# Substitutions in an antibody Fv against a leucine-rich repeat protein

The target is a leucine-rich repeat domain-containing protein from *Eggerthia catenaformis*.

Target sequence: MGTKAFTGESTIIGLRLADTITTVEENSFAENKNLKIFIAGKGLSELKNYSLYHSLELKEIYLNKDLRKIGAQSFVWCSSLEKVVIPGKTTDVHTAAFYNCSDMVNVYGVKGSSAEKAANYNKIPFREL

Starting Fv, numbered sequentially along each chain: VH: QVQLVQSGAEVKKPGASVKVSCKASGYTFTDYFISWVRQAPGQGLEWMGWINPSGGGTSYNQKLQGRVTMTTDTSTSTAYMELRSLRSDDTAVYYCARGEGYDPSPLFYWGQGTLVTVSS VL: DIVMTQSPDSLAVSLGERATINCKSSQSLYRRTRGKNYLTWYQQKPGQPPKLLIYWASTRASGVPDRFSGSGSGTDFTLTISSLQAEDVAVYYCQSNYEPPLTFGQGTKLEIK

Computed backbone of the complex, before any changes:
């Protein structure tokens, strides 16, 4: 499924995905220069590798508790990224998910989760929800 | 053992297009990005963009103003760079190159280069 | 875009002597979460593609002789050849690989004096 799952409005500052969207595909937001806040819908199951690649203005990402997987380099070169909220205790976060991400990022999640392990491996501050 | 072998030299007229191929061997093609870099005669290096063969995702140098398309054919382990609406200042040697690990750069492996000459 | 500026544009050095090439970036190439400076040096001999020499500012690529070293951090970087040899005649480029677009310095031509 291509970029149709994401509104197509290039001037959007905040985006909440529809609850029917299950996957954010590779490079889905590579050209989006205005998006600052990304909010997963309830149906989101996977962020594929490079899915939010090079989203230059993106500051905050709020994921859902049922998200199964965050792929490698999902947030690569998100140079403004400050906050990623991963409430799922069983979400499989690839250790390279935050590779080459912003130095300002904090990960918020469940203690003992894959999100905490990925954050610690990448020397990213982890904050318990 | 990693090799990148490019197609041969091309001579084109202004306004035409060129498509350069880069055949990869010695590794799993879909595991690594392919970058394209060009060098005009007597000039420095200019990064043109890269492509991820795994999903077809690209990043292009905006200086090329939408004239470039990068593609891959995973069945033949080949990357392609097409430059459209050629101008005389597109005369250059075009390189494909590959990084290592999760970083698509630094560029550890380079093709031999393809000279594209654009003249009337 | 990150602008990379090399100095000097050309350099002539006697065999066996030390050669120093400087590179300055328009912004820091240091990524705290990785603990690395995203600065790369390439060598290009006439008629050949570029060859990787140094990555992450100071790590020598496999097969690169010990006389090549890289140093620096943040915005200021240096490539040093401790004892110049005839085969080192080439153009040297620094490159930022901090984020796309990747950008190169204008190059430094190194010649035997």
């Amino acid at each position: 499924m291509g970029t149709k799952a994401f509104t197509g409005e290039s001037t959007i500052i905040g985006l909440r995905l529809a609850d029917t969207i299950t996957t954010v595909e590779e490079n889905s937001f590579a050209e989006n220069k205005n998006l600052k806040i990304f909010i997963a819908g309830k149906g989101l199951s996977e962020l594929k590798n490079y899915s939010l690649y090079h989203s230059l203005e993106l500051k905050e990402i709020y994921l859902n508790k049922d998200l199964r997987k965050i792929g490698a380099q999902s947030f690569v070169w998100c140079s403004s990224l400050e906050k990623v909220v991963i409430p799922g205790k069983t979400t499989d976060v690839h250790t390279a998910a935050f590779y080459n991400c912003s130095d300002m990022v904090n990960v918020y999640g469940v203690k003992g989760s894959s999100a905490e392990k990925a954050a610690n491996y990448n020397k990213i501050p982890f904050r318990e929800l | 053992q990693v090799q990148l072998v490019q197609s041969g030299a091309e001579v084109k007229k202004p306004g035409a297009s060129v498509k350069v191929s880069c055949k990869a061997s010695g590794y799993t093609f879909t595991d690594y990005f392919i970058s394209w870099v060009r060098q005009a005669p007597g000039q420095g290096l200019e990064w043109m963009g890269w492509i991820n063969p795994s999903g077809g995702g690209t990043s292009y140098n905006q200086k090329l103003q939408g004239r470039v398309t990068m593609t891959t054919d995973t069945s033949t382990s080949t990357a392609y760079m097409e430059l459209r609406s050629l101008r005389s200042d597109d005369t250059a040697v075009y390189y494909c190159a590959r990084g290592e690990g999760y970083d698509p750069s630094p560029l550890f492996y380079w093709g031999q280069g393809t000279l594209v000459t654009v003249s009337s | 875009d990150i602008v990379m500026t090399q100095s000097p544009d050309s350099l002539a050095v006697s065999l066996g002597e030390r050669a120093t090439i400087n590179c300055k970036s328009s912004q820091s190439l240091y990524r705290r979460t990785r603990g690395k400076n995203y600065l790369t040096w390439y060598q290009q001999k006439p008629g050949q593609p570029p060859k990787l020499l140094i990555y992450w500012a100071s790590t020598r690529a496999s097969g690169v002789p010990d006389r090549f070293s890289g140093s620096g951090s943040g915005t200021d970087f240096t490539l040093t050849i401790s004892s110049l040899q005839a085969e080192d005649v080439a153009v040297y480029y620094c490159q930022s690989n901090y984020e796309p677009p990747l950008t190169f310095g204008q190059g430094t031509k190194l010649e035997i004096k």

All structures and binding outcomes here are computed predictions, not measurements.

## Step 1: VL R32I and Y38R

In CDR-L1, R32 hydrogen-bonds to target D103 and Y38 to target N100. The short version for this pair: likely worse binding than the starting design, which remains the incumbent. The variant has no reliable pose, so its contacts are unknown.

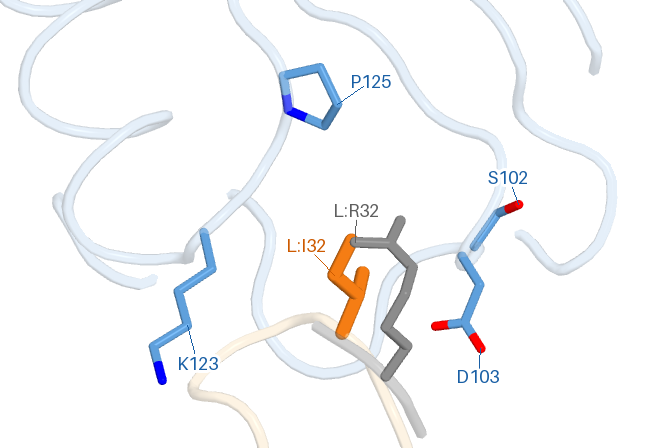
VL R32I near target D103 and K123, with the old side chain gray, the new one orange and target residues blue. Each close-up shows one of several predicted models, with close polar atoms joined by dashes; the text goes by what most predictions agree on, which may be fewer bonds.

## Step 2: VH P104I and VL K36R

P104 in CDR-H3 rests against target W77, while K36 has no steady partner. Together, the substitutions are predicted to hurt binding greatly. No dependable pose emerges to show which is responsible.

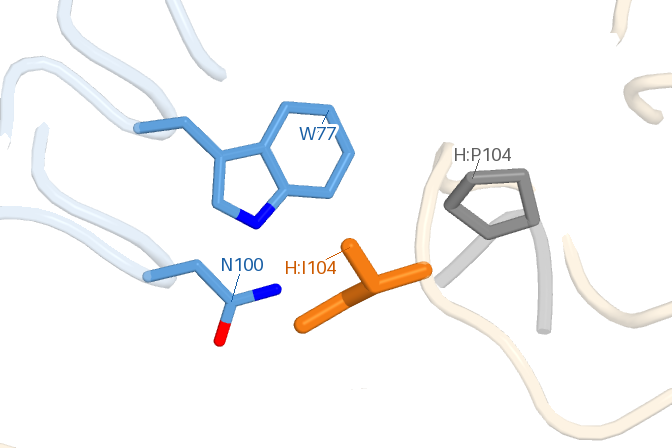
VH P104I, laid onto the earlier pose, near target W77 and N100.

## Step 3: VL R32N and P100F

R32 bonds to target D103, and P100 in CDR-L3 sits against target H54 and W77. This binder should bind far less avidly than the incumbent. Its placement is uncertain, but phenylalanine may be too bulky where a compact proline fits.

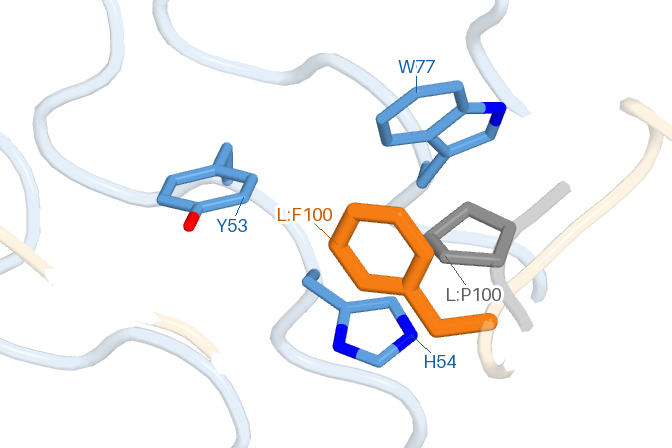
VL P100F near target Y53, H54 and W77.

## Step 4: VL T33K and P100T

T33 hydrogen-bonds to target D103, and P100 touches target H54 and W77. After these substitutions, predicted affinity is much lower. The pose is again unresolved. Both replacements of P100 give up proline's backbone constraint, a possible shared cause.

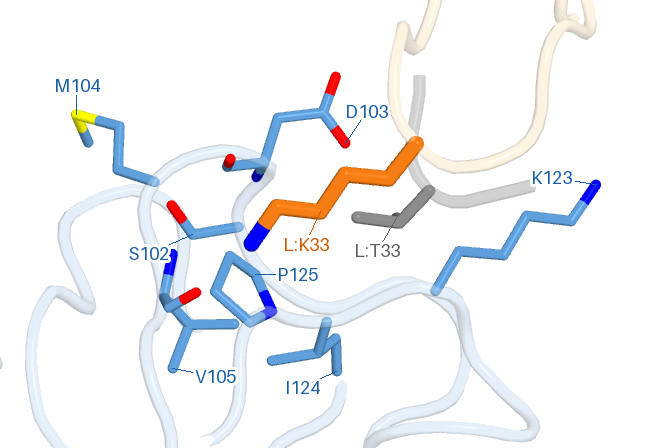
VL T33K, laid onto the earlier pose, near target D103, K123 and I124.

## Step 5: VH T58V and VL R32T

T58 in CDR-H2 only grazes target N27 and Y53, whereas R32 bonds to target D103. The likely result is much worse binding. Without a trustworthy pose the cause stays open, although every variant lacking R32 so far has lost ground.

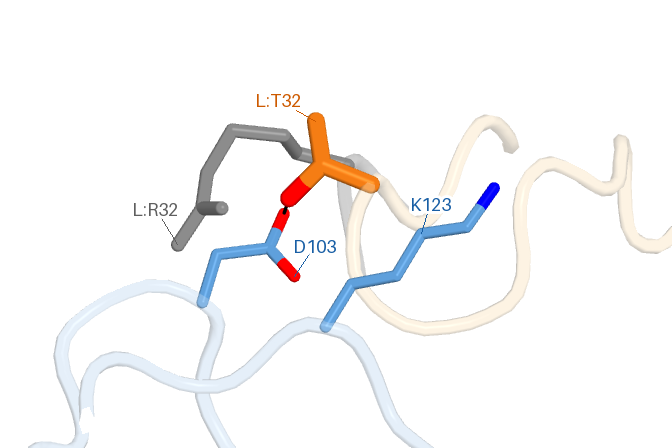
VL R32T near target D103 and K123.

## Step 6: VH F33M and VL R31H

F33 in CDR-H1 lies against target Y50, and R31 hydrogen-bonds to the backbone of target N100 and C101. This pair is predicted to hurt binding severely, leaving the starting design in place. No clear pose is available, but losing an aromatic ring or arginine's reach could each matter.

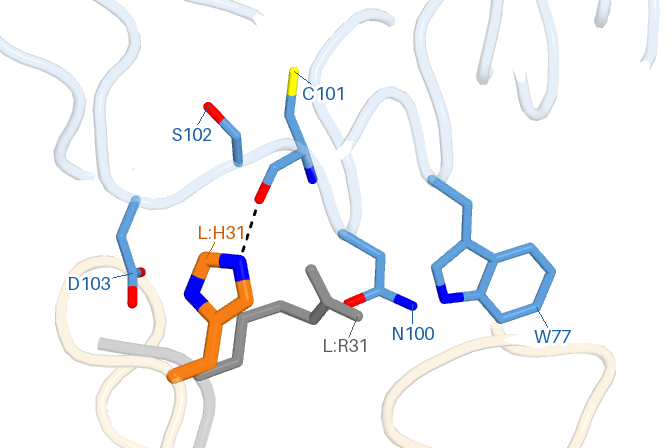
VL R31H near target N100, C101 and D103.

## Step 7: VH P104I and VL N97D

P104 contacts target W77, and N97 in CDR-L3 has no stable contact. The binder with both substitutions should bind more avidly, and it becomes the incumbent.

I104 reaches target Y50 as well as W77, plausibly because a branched hydrocarbon suits these aromatic rings. D97 gains no steady partner. VH Y102 and D103 leave target Y99, with Y102 gaining target Y50 and H94, and D103 gaining target Q73. Since P104I also appears in step 2, the accompanying substitution evidently matters, though the contacts do not explain why.

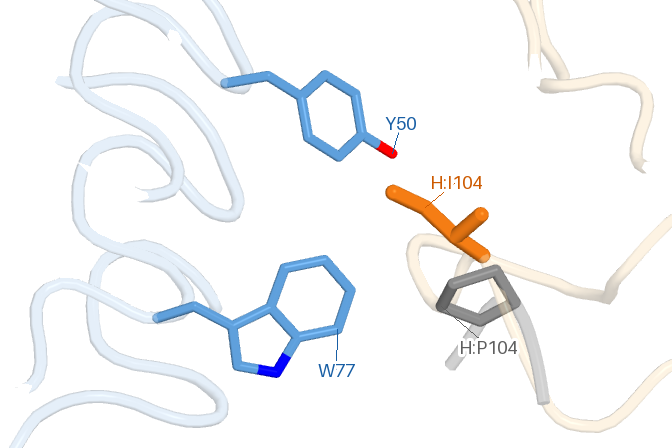
VH P104I near target Y50 and W77.

## Step 8: VH W50Y and G57Q

In CDR-H2, W50 hydrogen-bonds to target Y53 and leans on target W77, while G57 skims target N27. After these substitutions, computed affinity is far lower.

The new tyrosine keeps W77 but loses the bond to Y53. Q57 touches target N27, Y50 and Y53, yet VH N52 and S59 lose their bonds to target E26 and E31. The longer side chain may displace the loop.

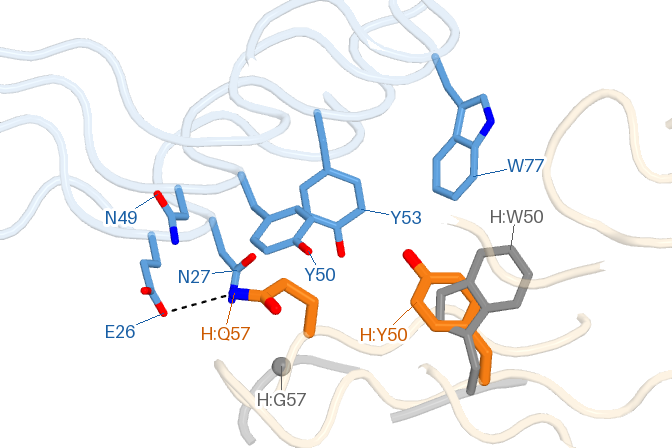
VH G57Q and W50Y, with the old binder laid onto the new pose, near target N27, Y50, Y53 and W77.

## Step 9: VH I104T and VL R32I

I104 touches target Y50 and W77, and the R32 side chain bonds to the backbone of target D103 and V105. In short, binding is likely much worse.

The smaller T104 retains only W77. I32 keeps its main-chain bond to D103, but its side chain cannot form hydrogen bonds. Either loss could contribute.

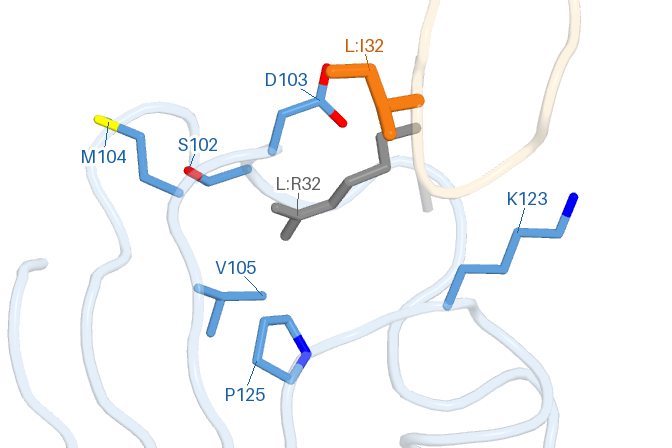
VL R32I near target D103, V105 and K123.

## Step 10: VH F33H and VL R34G

F33 rests on target Y50, and R34 in CDR-L1 on target Y99. These substitutions are predicted to help binding greatly, and both join the incumbent.

H33 keeps a ring against Y50 and adds a hydrogen bond to target N27, a combination that neither phenylalanine nor methionine offers. G34 makes a main-chain bond with the backbone of target N122, perhaps because glycine lets the loop approach that helix. VH W50 and I104 also gain packing against target Y53. The credit cannot be divided between the substitutions.

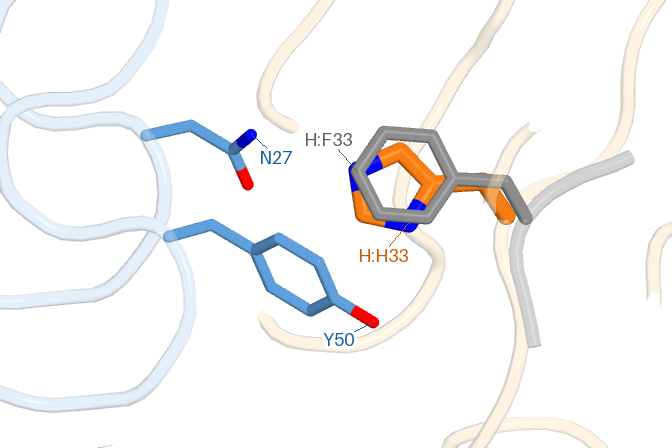
VH F33H near target N27 and Y50.

## Step 11: VH G57K and Y102L

G57 lightly brushes target N27, while Y102 in CDR-H3 nestles among target N49, A72, Q73 and H94. This binder should bind far less avidly than the incumbent.

K57 touches N27. L102 preserves the main-chain bonds to target Y50 and Q73 but packs only against A72, suggesting that this site needs a broad ring.

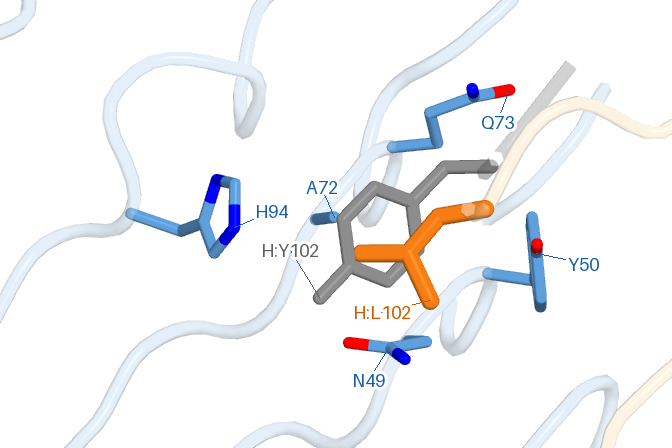
VH Y102L near target N49, A72, Q73 and H94.

## Step 12: VH I104D and VL R32K

I104 lies against target Y50, Y53 and W77, and R32 bonds to target D103. After these substitutions, expected affinity is much lower.

D104 hydrogen-bonds to Y50 but gives up Y53 and W77, and its charge probably suits this aromatic patch poorly. VH H33 and N52 lose their bonds to target N27. K32 loses arginine's bond to the D103 backbone, so positive charge alone may not suffice.

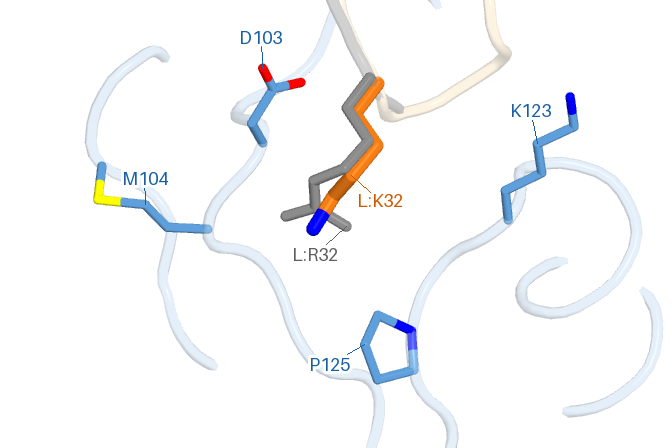
VL R32K near target D103 and K123.

## Step 13: VH G57A and P106R

G57 sits at the edge of target N27, and P106 in CDR-H3 has no steady contact. The short version: likely better binding, and both substitutions are carried forward.

A57 packs against N27, perhaps filling a gap too small for glutamine or lysine. R106 reaches target Y99 with a hydrogen bond, and VH S105 and VL D97 gain contacts with target W77. Either substitution could supply the gain.

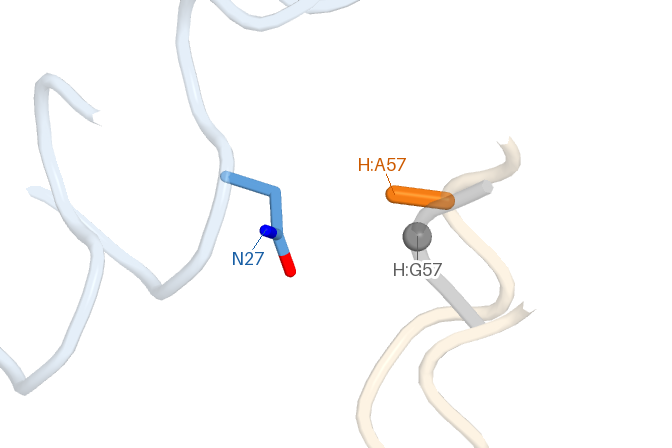
VH G57A near target N27.

## Step 14: VH Y102G and VL R31L

Y102 contacts target N49, A72, Q73 and H94, and R31 hydrogen-bonds to target N100. This pair is predicted to hurt binding.

G102 makes only main-chain bonds, to target Y50 and Q73. L31 touches target N100 and D103 but forms no hydrogen bond. The lost ring packing and polar contact probably both count.

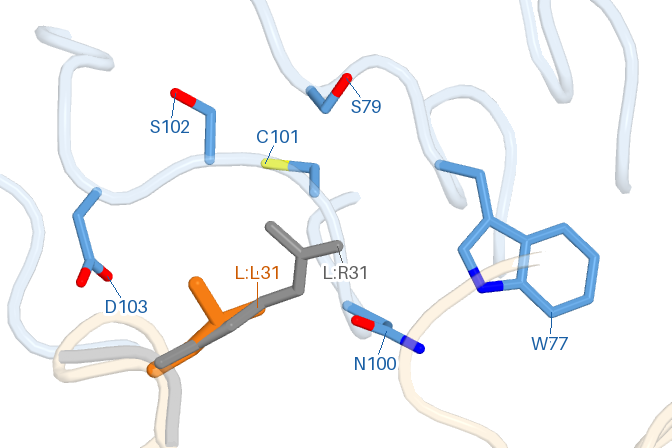
VL R31L near target N100, C101 and D103.

## What the target wants

The best design comes from step 13, with predicted binding far better than at the start. It carries VH F33H, G57A, P104I and P106R, and VL R34G and N97D.

Final Fv: VH: QVQLVQSGAEVKKPGASVKVSCKASGYTFTDYHISWVRQAPGQGLEWMGWINPSGGATSYNQKLQGRVTMTTDTSTSTAYMELRSLRSDDTAVYYCARGEGYDISRLFYWGQGTLVTVSS VL: DIVMTQSPDSLAVSLGERATINCKSSQSLYRRTGGKNYLTWYQQKPGQPPKLLIYWASTRASGVPDRFSGSGSGTDFTLTISSLQAEDVAVYYCQSDYEPPLTFGQGTKLEIK

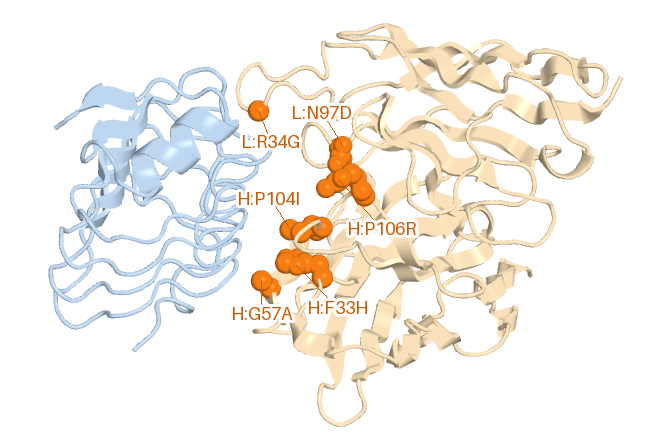
The final complex, with the target pale blue, the binder pale orange and side chains that differ from the start as orange spheres.

Because substitutions come in pairs, each preference is an inference. On the aromatic patch of target Y50, Y53 and W77, the predictions favor rings and hydrocarbon: VH W50, VH I104 (alongside VL D97) and VL P100. Beside target N27, they favor a hydrogen-bonding ring at VH 33 and a small alanine at VH 57. VH 102 appears to need tyrosine's broad ring against target A72, Q73 and H94.

Along target Y99 to D103, the predictions favor long hydrogen-bond donors, namely VH R106 and VL R31 and R32, supported by VL T33 and Y38. Glycine at VL 34 suits the approach to target N122.

They disfavor polar or charged replacements for VH I104, long side chains at VH 57, smaller ones at VH 102, and every tested replacement of VL R31, R32 or P100.